Reading mutations in a minibinder for a DinB family protein

The surface this binder covers on its target, a DinB family protein from Chloroflexota, combines helices, a short strand and loops, with acidic side chains scattered among aromatic and aliphatic ones. The binder has 71 residues. All structures and outcomes here come from computation, and no affinity has been measured.

Target sequence: MEGNAVDKRSLKRLFNYHYYANRQLWSSVMALSEQQFTQAQSDGSPSIRTQIVHMVANENLWVNFLWHGEVEFLQEFHLPTRASIQEEWEALEEEIHDFIDELSPAELNRQVGLTFLDMGGSPRVWEILLQIVSHAAESRTRICLYLRRLGSPPRAQNFTDFLDEQEHSTPTRHWMNL

Starting binder: RRRERFRRFLEEREDRRERFERRGGEPVVVVRAKAVYDDDDDPDDPFFRNFVLDLDDLTDEELELLFSNLS

Folding the sequences together gives this model.
């Protein structure tokens, strides 16, 4: 059953990458005009604003659930400005890192009762944490395509760019240094 | 000192929820999952991981919000 476990060091590294990639994306999002940020896409997809808030809401939902069993439904009107989005996303990054730091290996593998899916079991804590990373990667890919169409090309954000920065430069958790 | 870190998290979360309501004009919707303890769990440990979310306890609006967030 060794294949069902992810160790804490690996998860911390994945989340370091996750927030590095989010910060790289955010710099391009901040370059948009308000109209570009808020308008619906020509293909009928939601605005970049809606998609960013969805990413934040997904992370927020899972951190609250995992830490104290509350499901919190953050909506667009709770985050009306890019400044408010950034403020709450930075707070979530700190909360997730604190959460992971406090977990024991046993707690990381503990199953939680999410019975709304027709699945053979309940997901483990580490699987839910991985869902946050996976969900965000899918969202970032979609937003990057729209950014290119708007003439605001996304900054480098692949995993090998992250690894190169970890060897040669400052940590990637500095939102305010974008 | 897990207990102290968790207490700070709860205090900070309450402050954040006040900001959410102030910005949005409406409180954030929150649903509490059921805590499940086994015989070996310490109920005084604030760092609890055994939660069950029972969909039968949610309103139609809460269900829509949940599945929207998960998609």
């Amino acid at each position: 059953m060794e294949g069902n476990a992810v160790d804490k060091r690996s998860l911390k590294r994945l989340f370091n990458y996750h927030y590095y990639a989010n910060r790289q994306l955010w710099s391009s999002v901040m370059a948009l005009s308000e109209q570009q940020f808020t308008q619906a896409q020509s293909d009928g997809s939601p605005s970049i604003r809606t998609q960013i808030v969805h990413m934040v809401a997904n992370e927020n939902l899972w951190v609250n659930f995992l830490w104290h069993g509350e499901v919190e439904f953050l909506q667009e009107f709770h985050l009306p400005t890019r400044a408010s989005i950034q403020e709450e996303w930075e707070a979530l990054e700190e909360e997730i890192h604190d959460f992971i730091d406090e977990l024991s290996p046993a707690e990381l593998n503990r199953q939680v009762g999410l019975t709304f899916l027709d699945m053979g079991g309940s997901p483990r804590v580490w699987e839910i944490l991985l869902q946050i990373v996976s969900h965000a990667a899918e969202s970032r890919t979609r937003i990057c395509l729209y950014l290119r169409r708007l003439g605001s090309p996304p900054r480098a954000q692949n995993f090998t760019d992250f690894l190169d920065e970890q060897e040669h430069s400052t940590p990637t958790r500095h939102w305010m240094n974008l | 000192r897990r207990r102290e870190r968790f207490r700070r998290f709860l205090e900070e979360r309450e402050d954040r929820r006040e900001r959410f309501e102030r910005r949005g004009g409406e409180p954030v919707v929150v649903v509490r999952a059921k805590a499940v303890y086994d015989d070996d769990d310490d109920p005084d440990d604030p760092f609890f991981r055994n939660f069950v979310l029972d969909l039968d306890d949610l309103t139609d609006e809460e269900l829509e919000l949940l599945f929207s967030n998960l998609s």

Mutations always refer to the binder. Each variant is compared with the parent sequence, the best design up to that point.

Problem: What happens with E26S and R49V, both in loops?

Solution: The pair is expected to reduce affinity. Ser26 keeps a backbone hydrogen bond to target His78 and adds contact with target Phe77. Arg49 lay against target Phe99 and Leu103 and paired with Glu107, whereas the short, uncharged Val49 makes no lasting contact. That loss may contribute, and the parent sequence stays.

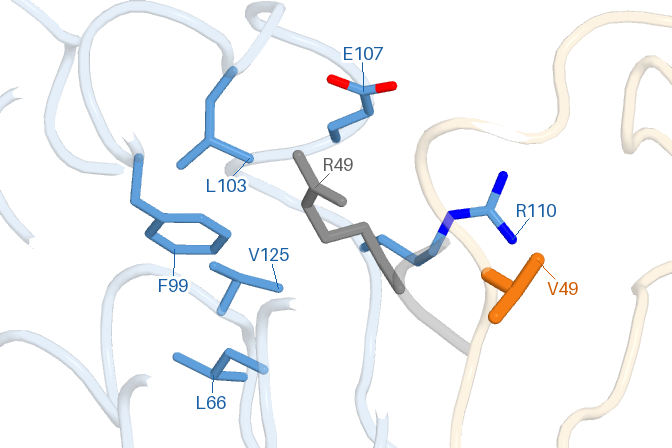
R49V is shown near target Phe99, Leu103 and Glu107, with the old side chain gray, the new one orange and target residues blue. The close-ups each come from a single predicted structure, whose polar contacts are dashed; the text follows the consensus of the predictions, so the two can differ.

Problem: How do F6D and R19A in the first helix, E26I in a loop and F51L in the third strand fare?

Solution: This variant is less likely to bind, by the model. Asp6 gives up the aromatic packing on target Trp67 and His68, and Ala19 drops salt bridges to target Glu87 and Glu88. Leu51 trades target His68 for Leu66, while Ile26 gains target Phe77. The losses seem to outweigh the gains, though no mutation is isolated.

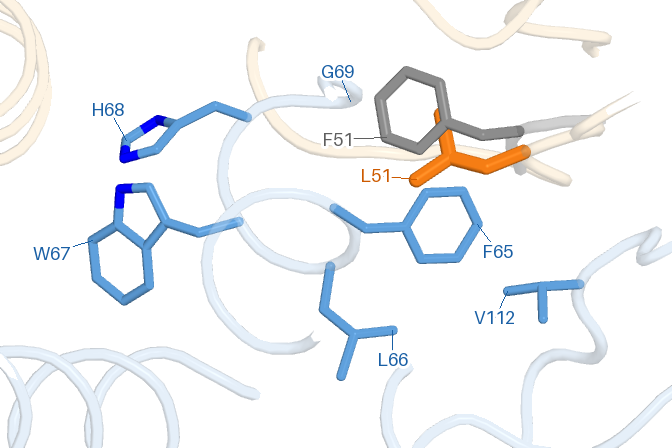
F51L is shown with target Phe65, Leu66, His68 and Gly69.

Problem: What follows from the loop mutations V28P and R49S?

Solution: Predicted affinity falls. Pro28 still meets target Glu72 and His78 but exchanges Phe73 for Leu74. Ser49 loses arginine's contacts and only grazes target Leu66. Either change could be responsible.

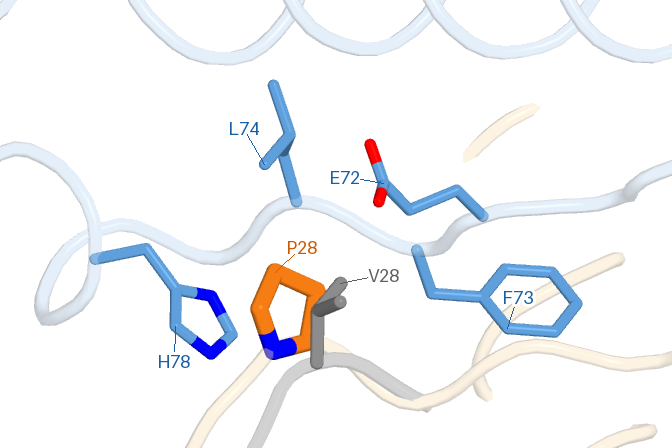
V28P is shown with target Glu72, Phe73, Leu74 and His78.

Problem: What do R17S in the first helix and D38N in a loop do?

Solution: They are expected to reduce affinity. Arg17 bridged target Glu70 and Glu72, which serine cannot do, and binder Arg16 and Arg23 take up those partners. Asp38 had only brushed target Arg110, so removing a positive charge from an acidic patch is the likelier cause.

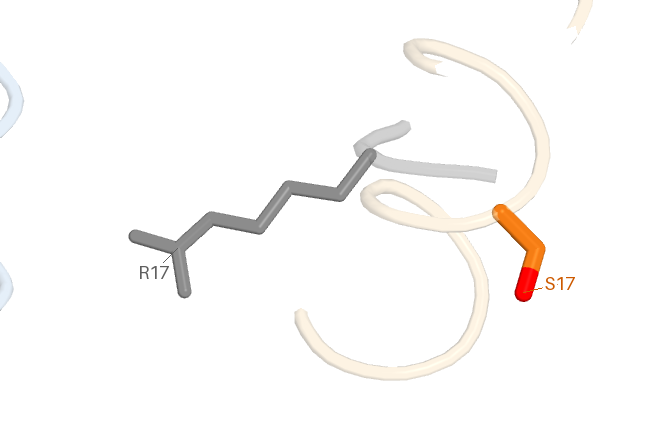
R17S is shown with the old binder overlaid on the new pose and no target residue near enough to draw.

Problem: Consider R17Y and R19H in the first helix, V30Y in the first strand and F67M in the second helix. What results?

Solution: By the model, the variant is much less likely to bind. Tyr17 and His19 lose all the salt bridges the two arginines made. Tyr30 keeps target Glu72 but not Glu70, and Met67 lacks phenylalanine's contact with target Phe116. Charge pairing and nonpolar packing suffer together, which may explain the size of the drop.

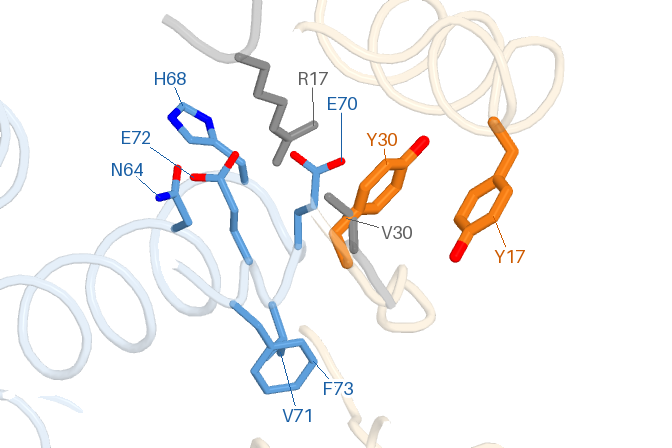
V30Y and R17Y are shown near target Glu70, Val71 and Glu72.

Problem: What about R49Q in a loop and N50R in the third strand?

Solution: Predicted affinity is essentially unchanged, so the parent sequence stays. Gln49 loses arginine's contacts and merely skims target Arg110, while Arg50 rests on target Gln111, which asparagine hardly reached. Arg49 is therefore replaceable in this pairing, perhaps because position 50 compensates.

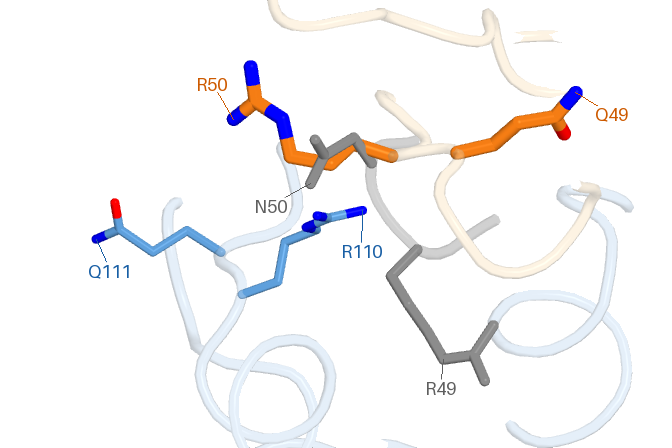
R49Q and N50R are shown near target Arg110 and Gln111, with the old binder overlaid on the new pose.

Problem: How does the binder respond to R19S in the first helix and V29W in a loop?

Solution: It becomes less likely to bind, by the model. Trp29 repeats valine's packing and backbone bond with target Phe73, finding no new partner for its bulk. Ser19 forfeits the salt bridges to target Glu87 and Glu88, a plausible cost.

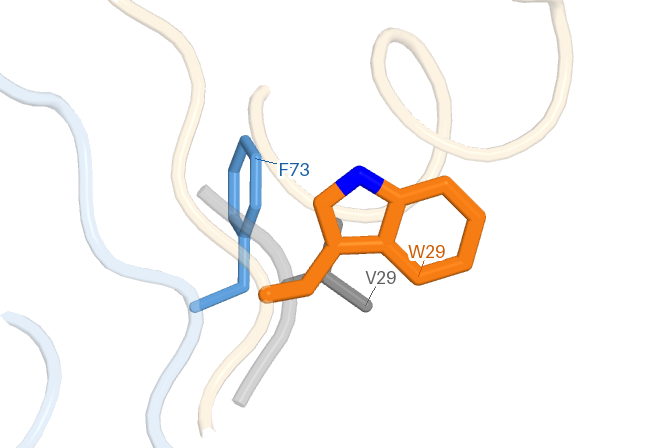
V29W is shown beside target Phe73.

Problem: What comes of D15E in the first helix and L55M in a loop?

Solution: The pair is expected to enhance affinity and enters the parent sequence. Position 15 makes no stable target contact either way. Met55 keeps leucine's contact with target Phe116 and adds packing and a backbone hydrogen bond to Thr115, which binder Asp54 now touches too. Flexible methionine may help this loop settle against the target.

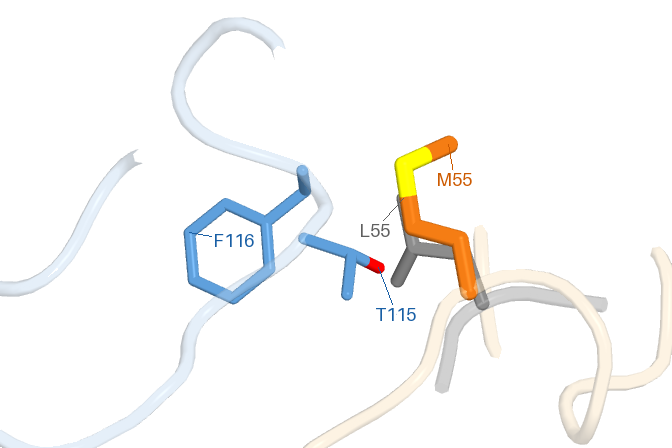
L55M is shown with target Thr115 and Phe116.

Problem: What is the effect of G24A in the first helix and N69H in the second?

Solution: The variant is more likely to bind, by the model, and becomes the parent sequence. Alanine's methyl group meets target Phe77 and His78, which glycine scarcely touched. Asn69 contacted target Ala57, Asn58 and Leu61. His69 retains those partners, reaches target Phe73 and hydrogen bonds to the Leu74 backbone. Both mutations plausibly fill spare room.

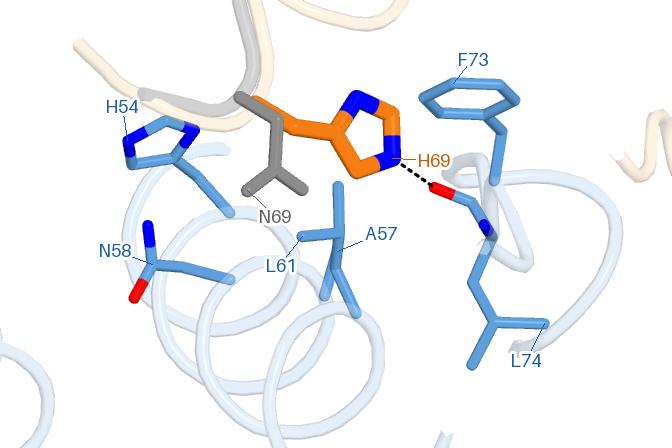
N69H is shown with target Ala57, Asn58, Leu61, Phe73 and Leu74.

Problem: Take R5V and F20Y in the first helix, N50T in the third strand and L70I in the second helix. What changes?

Solution: Expected affinity rises, and all four are carried forward. Tyr20 preserves phenylalanine's packing, while its hydroxyl allows a hydrogen bond to target Glu88. Ile70 adds target Leu61 to Trp62 and Phe116. Thr50 swaps a hydrogen bond to target Arg110 for packing on Arg110 and Gln111. Val5 still touches target Trp67 and Glu102 but surrenders salt bridges to Asp98 and Glu102. The credit cannot be divided.

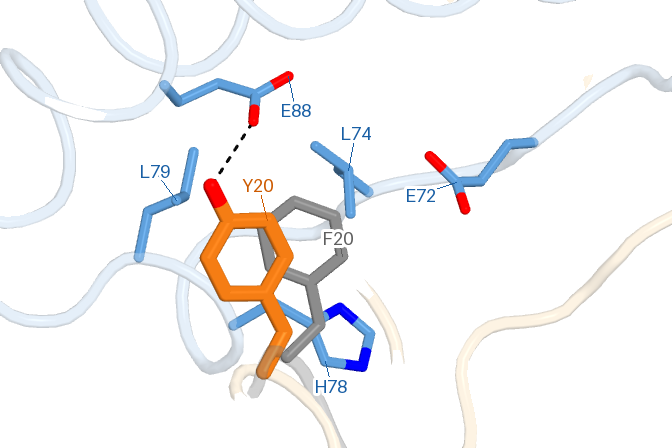
F20Y is shown with target Leu74, His78, Leu79 and Glu88.

Problem: How do V31S and T50K in strands, with D54A and S71Q in loops, compare?

Solution: They are expected to reduce affinity. Ser31 keeps the backbone pairing with target Val71, but the other contacts fade: Lys50 with target Arg110 and Gln111, Ala54 with target Thr115, and Gln71 with target His54 and His135, where Ser71 made backbone hydrogen bonds. These losses may add up.

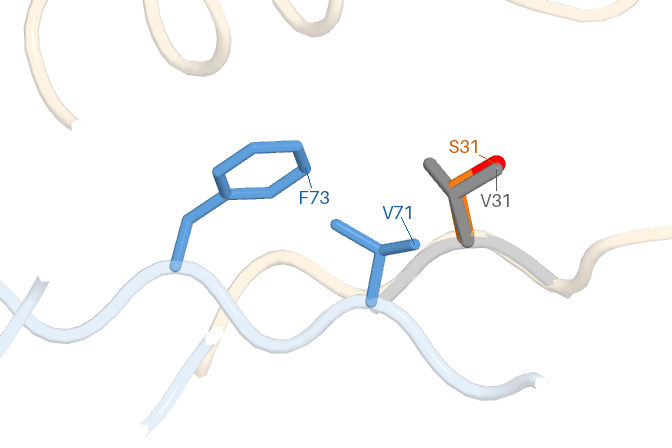
V31S is shown with target Val71 and Phe73.

Problem: What do Y20R in the first helix and H69F in the second bring?

Solution: The model makes this variant less likely to bind. Arg20 gains salt bridges to target Glu72 and Glu88 but loses packing on Leu79 and Glu88. Phe69 keeps histidine's packing without its hydrogen bonds, and binder Ile70 leaves target Phe116. The added charge pairs apparently fail to cover the losses.

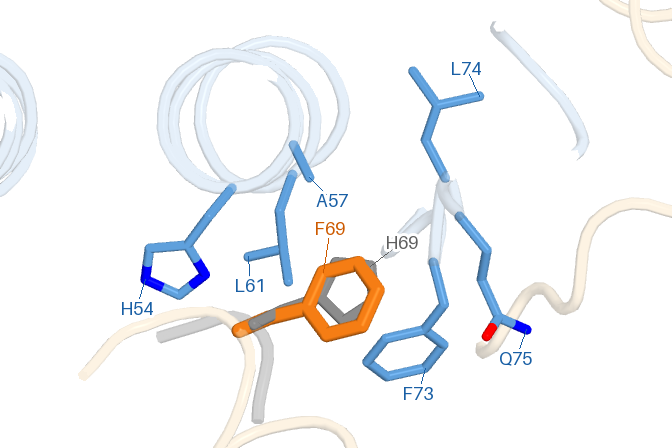
H69F is shown with target Ala57, Leu61, Phe73 and Leu74.

Problem: Where do D41W in a loop and H69T in the second helix lead?

Solution: Expected affinity holds about level, and the parent sequence stays. Trp41 abandons the salt bridge to target Arg110. Thr69 keeps only target Ala57 and Leu61, so histidine's hydrogen bonds appear dispensable here. New backbone bonds, from binder Phe47 to target Arg110 and binder Ile70 to target Gln131, may compensate, though the contacts do not fully explain the tie.

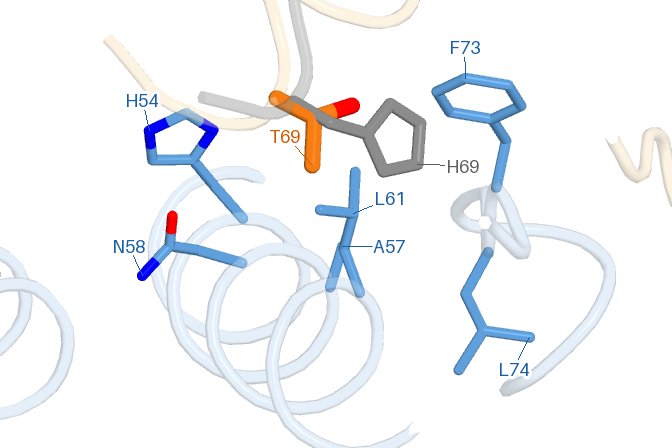
H69T is shown with target Ala57, Asn58, Leu61 and Phe73.

Problem: What happens with V31M in the first strand and L53S in a loop?

Solution: A large reduction in affinity is expected. Met31 keeps its backbone pairing with target Val71 and now packs there as well. Ser53, however, loses leucine's packing on Val71 and its backbone bond to target Gly113, despite touching target Phe116. Binder Asp54 and Met55 also lose interactions with target Thr115, suggesting that leucine anchors this stretch.

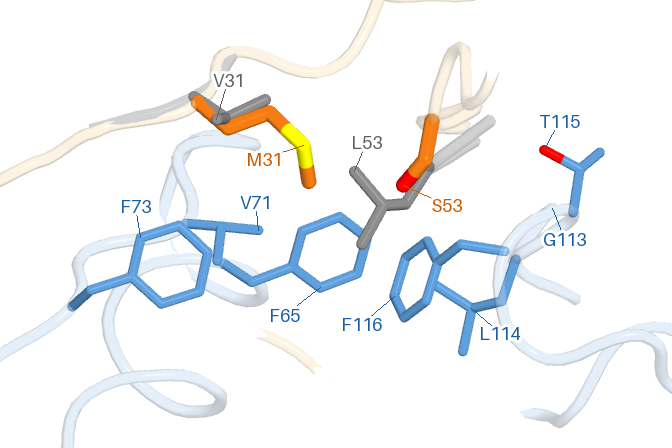
L53S and V31M are shown with target Val71, Gly113, Thr115 and Phe116.

Problem: What is the result of the loop mutations P27A and L53E?

Solution: This variant is far less likely to bind, by the model. Ala27 loses the backbone hydrogen bond to target His78. Glu53 only grazes target Gly113, with leucine's packing and backbone bonds gone. A charge probably suits this nonpolar site poorly, although neither replacement of Leu53 is tested alone.

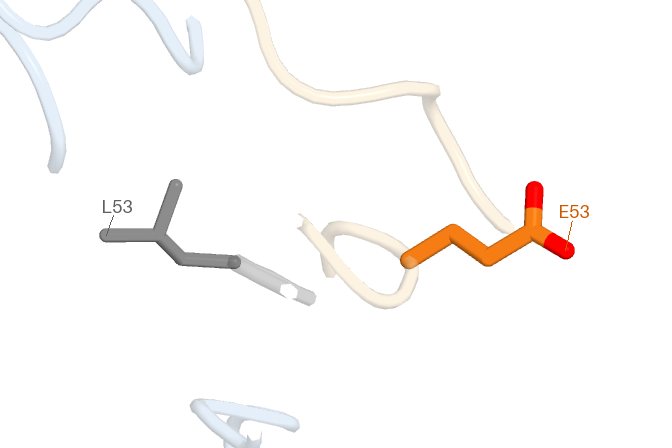
L53E is shown with the old binder overlaid on the new pose and no target residue near enough to draw.

The best design carries R5V, D15E, F20Y, G24A, N50T, L55M, N69H and L70I. Its interface is confidently predicted, and by the model it is far more likely to bind than the starting binder.

Final binder: RRREVFRRFLEEREERRERYERRAGEPVVVVRAKAVYDDDDDPDDPFFRTFVLDMDDLTDEELELLFSHIS

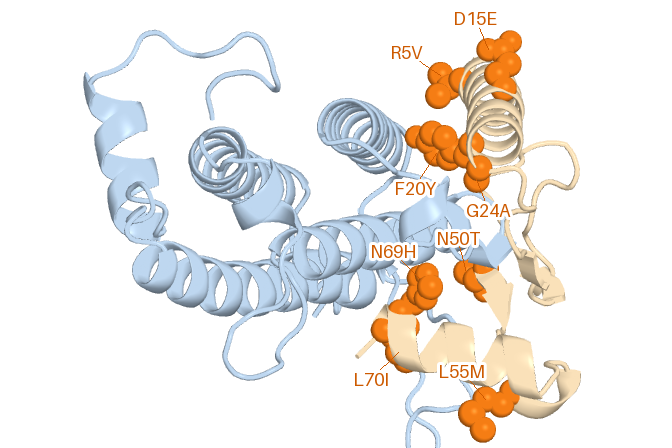
The final complex shows the target in pale blue and the binder in pale orange, with side chains that differ from the start as orange spheres.

The predictions favor a first helix that combines charge with packing: binder Arg13, Arg16 and Arg17 face target Glu70, Glu72, Glu88 and Glu95, while binder Phe6 and Phe9 cover target Trp67 and His68. Near target His78, the favored design places a hydrogen-bonding aromatic at position 20 and a small nonpolar residue at 24.

Backbone pairing also carries the interface, joining binder positions 29, 31 and 33 to target Phe73, Val71 and Gly69, and binder positions 51 and 53 to target Gly113 and Thr115. The predictions favor leucine at 53 and nonpolar side chains at 55, 67 and 70 around target Phe116. Histidine fits at 69, although threonine is tolerated in one pairing. They disfavor variants that put a polar or charged residue at 53, remove the arginines at 17 or 19, or place an acid at 6, with the caution that each of these changes comes with others.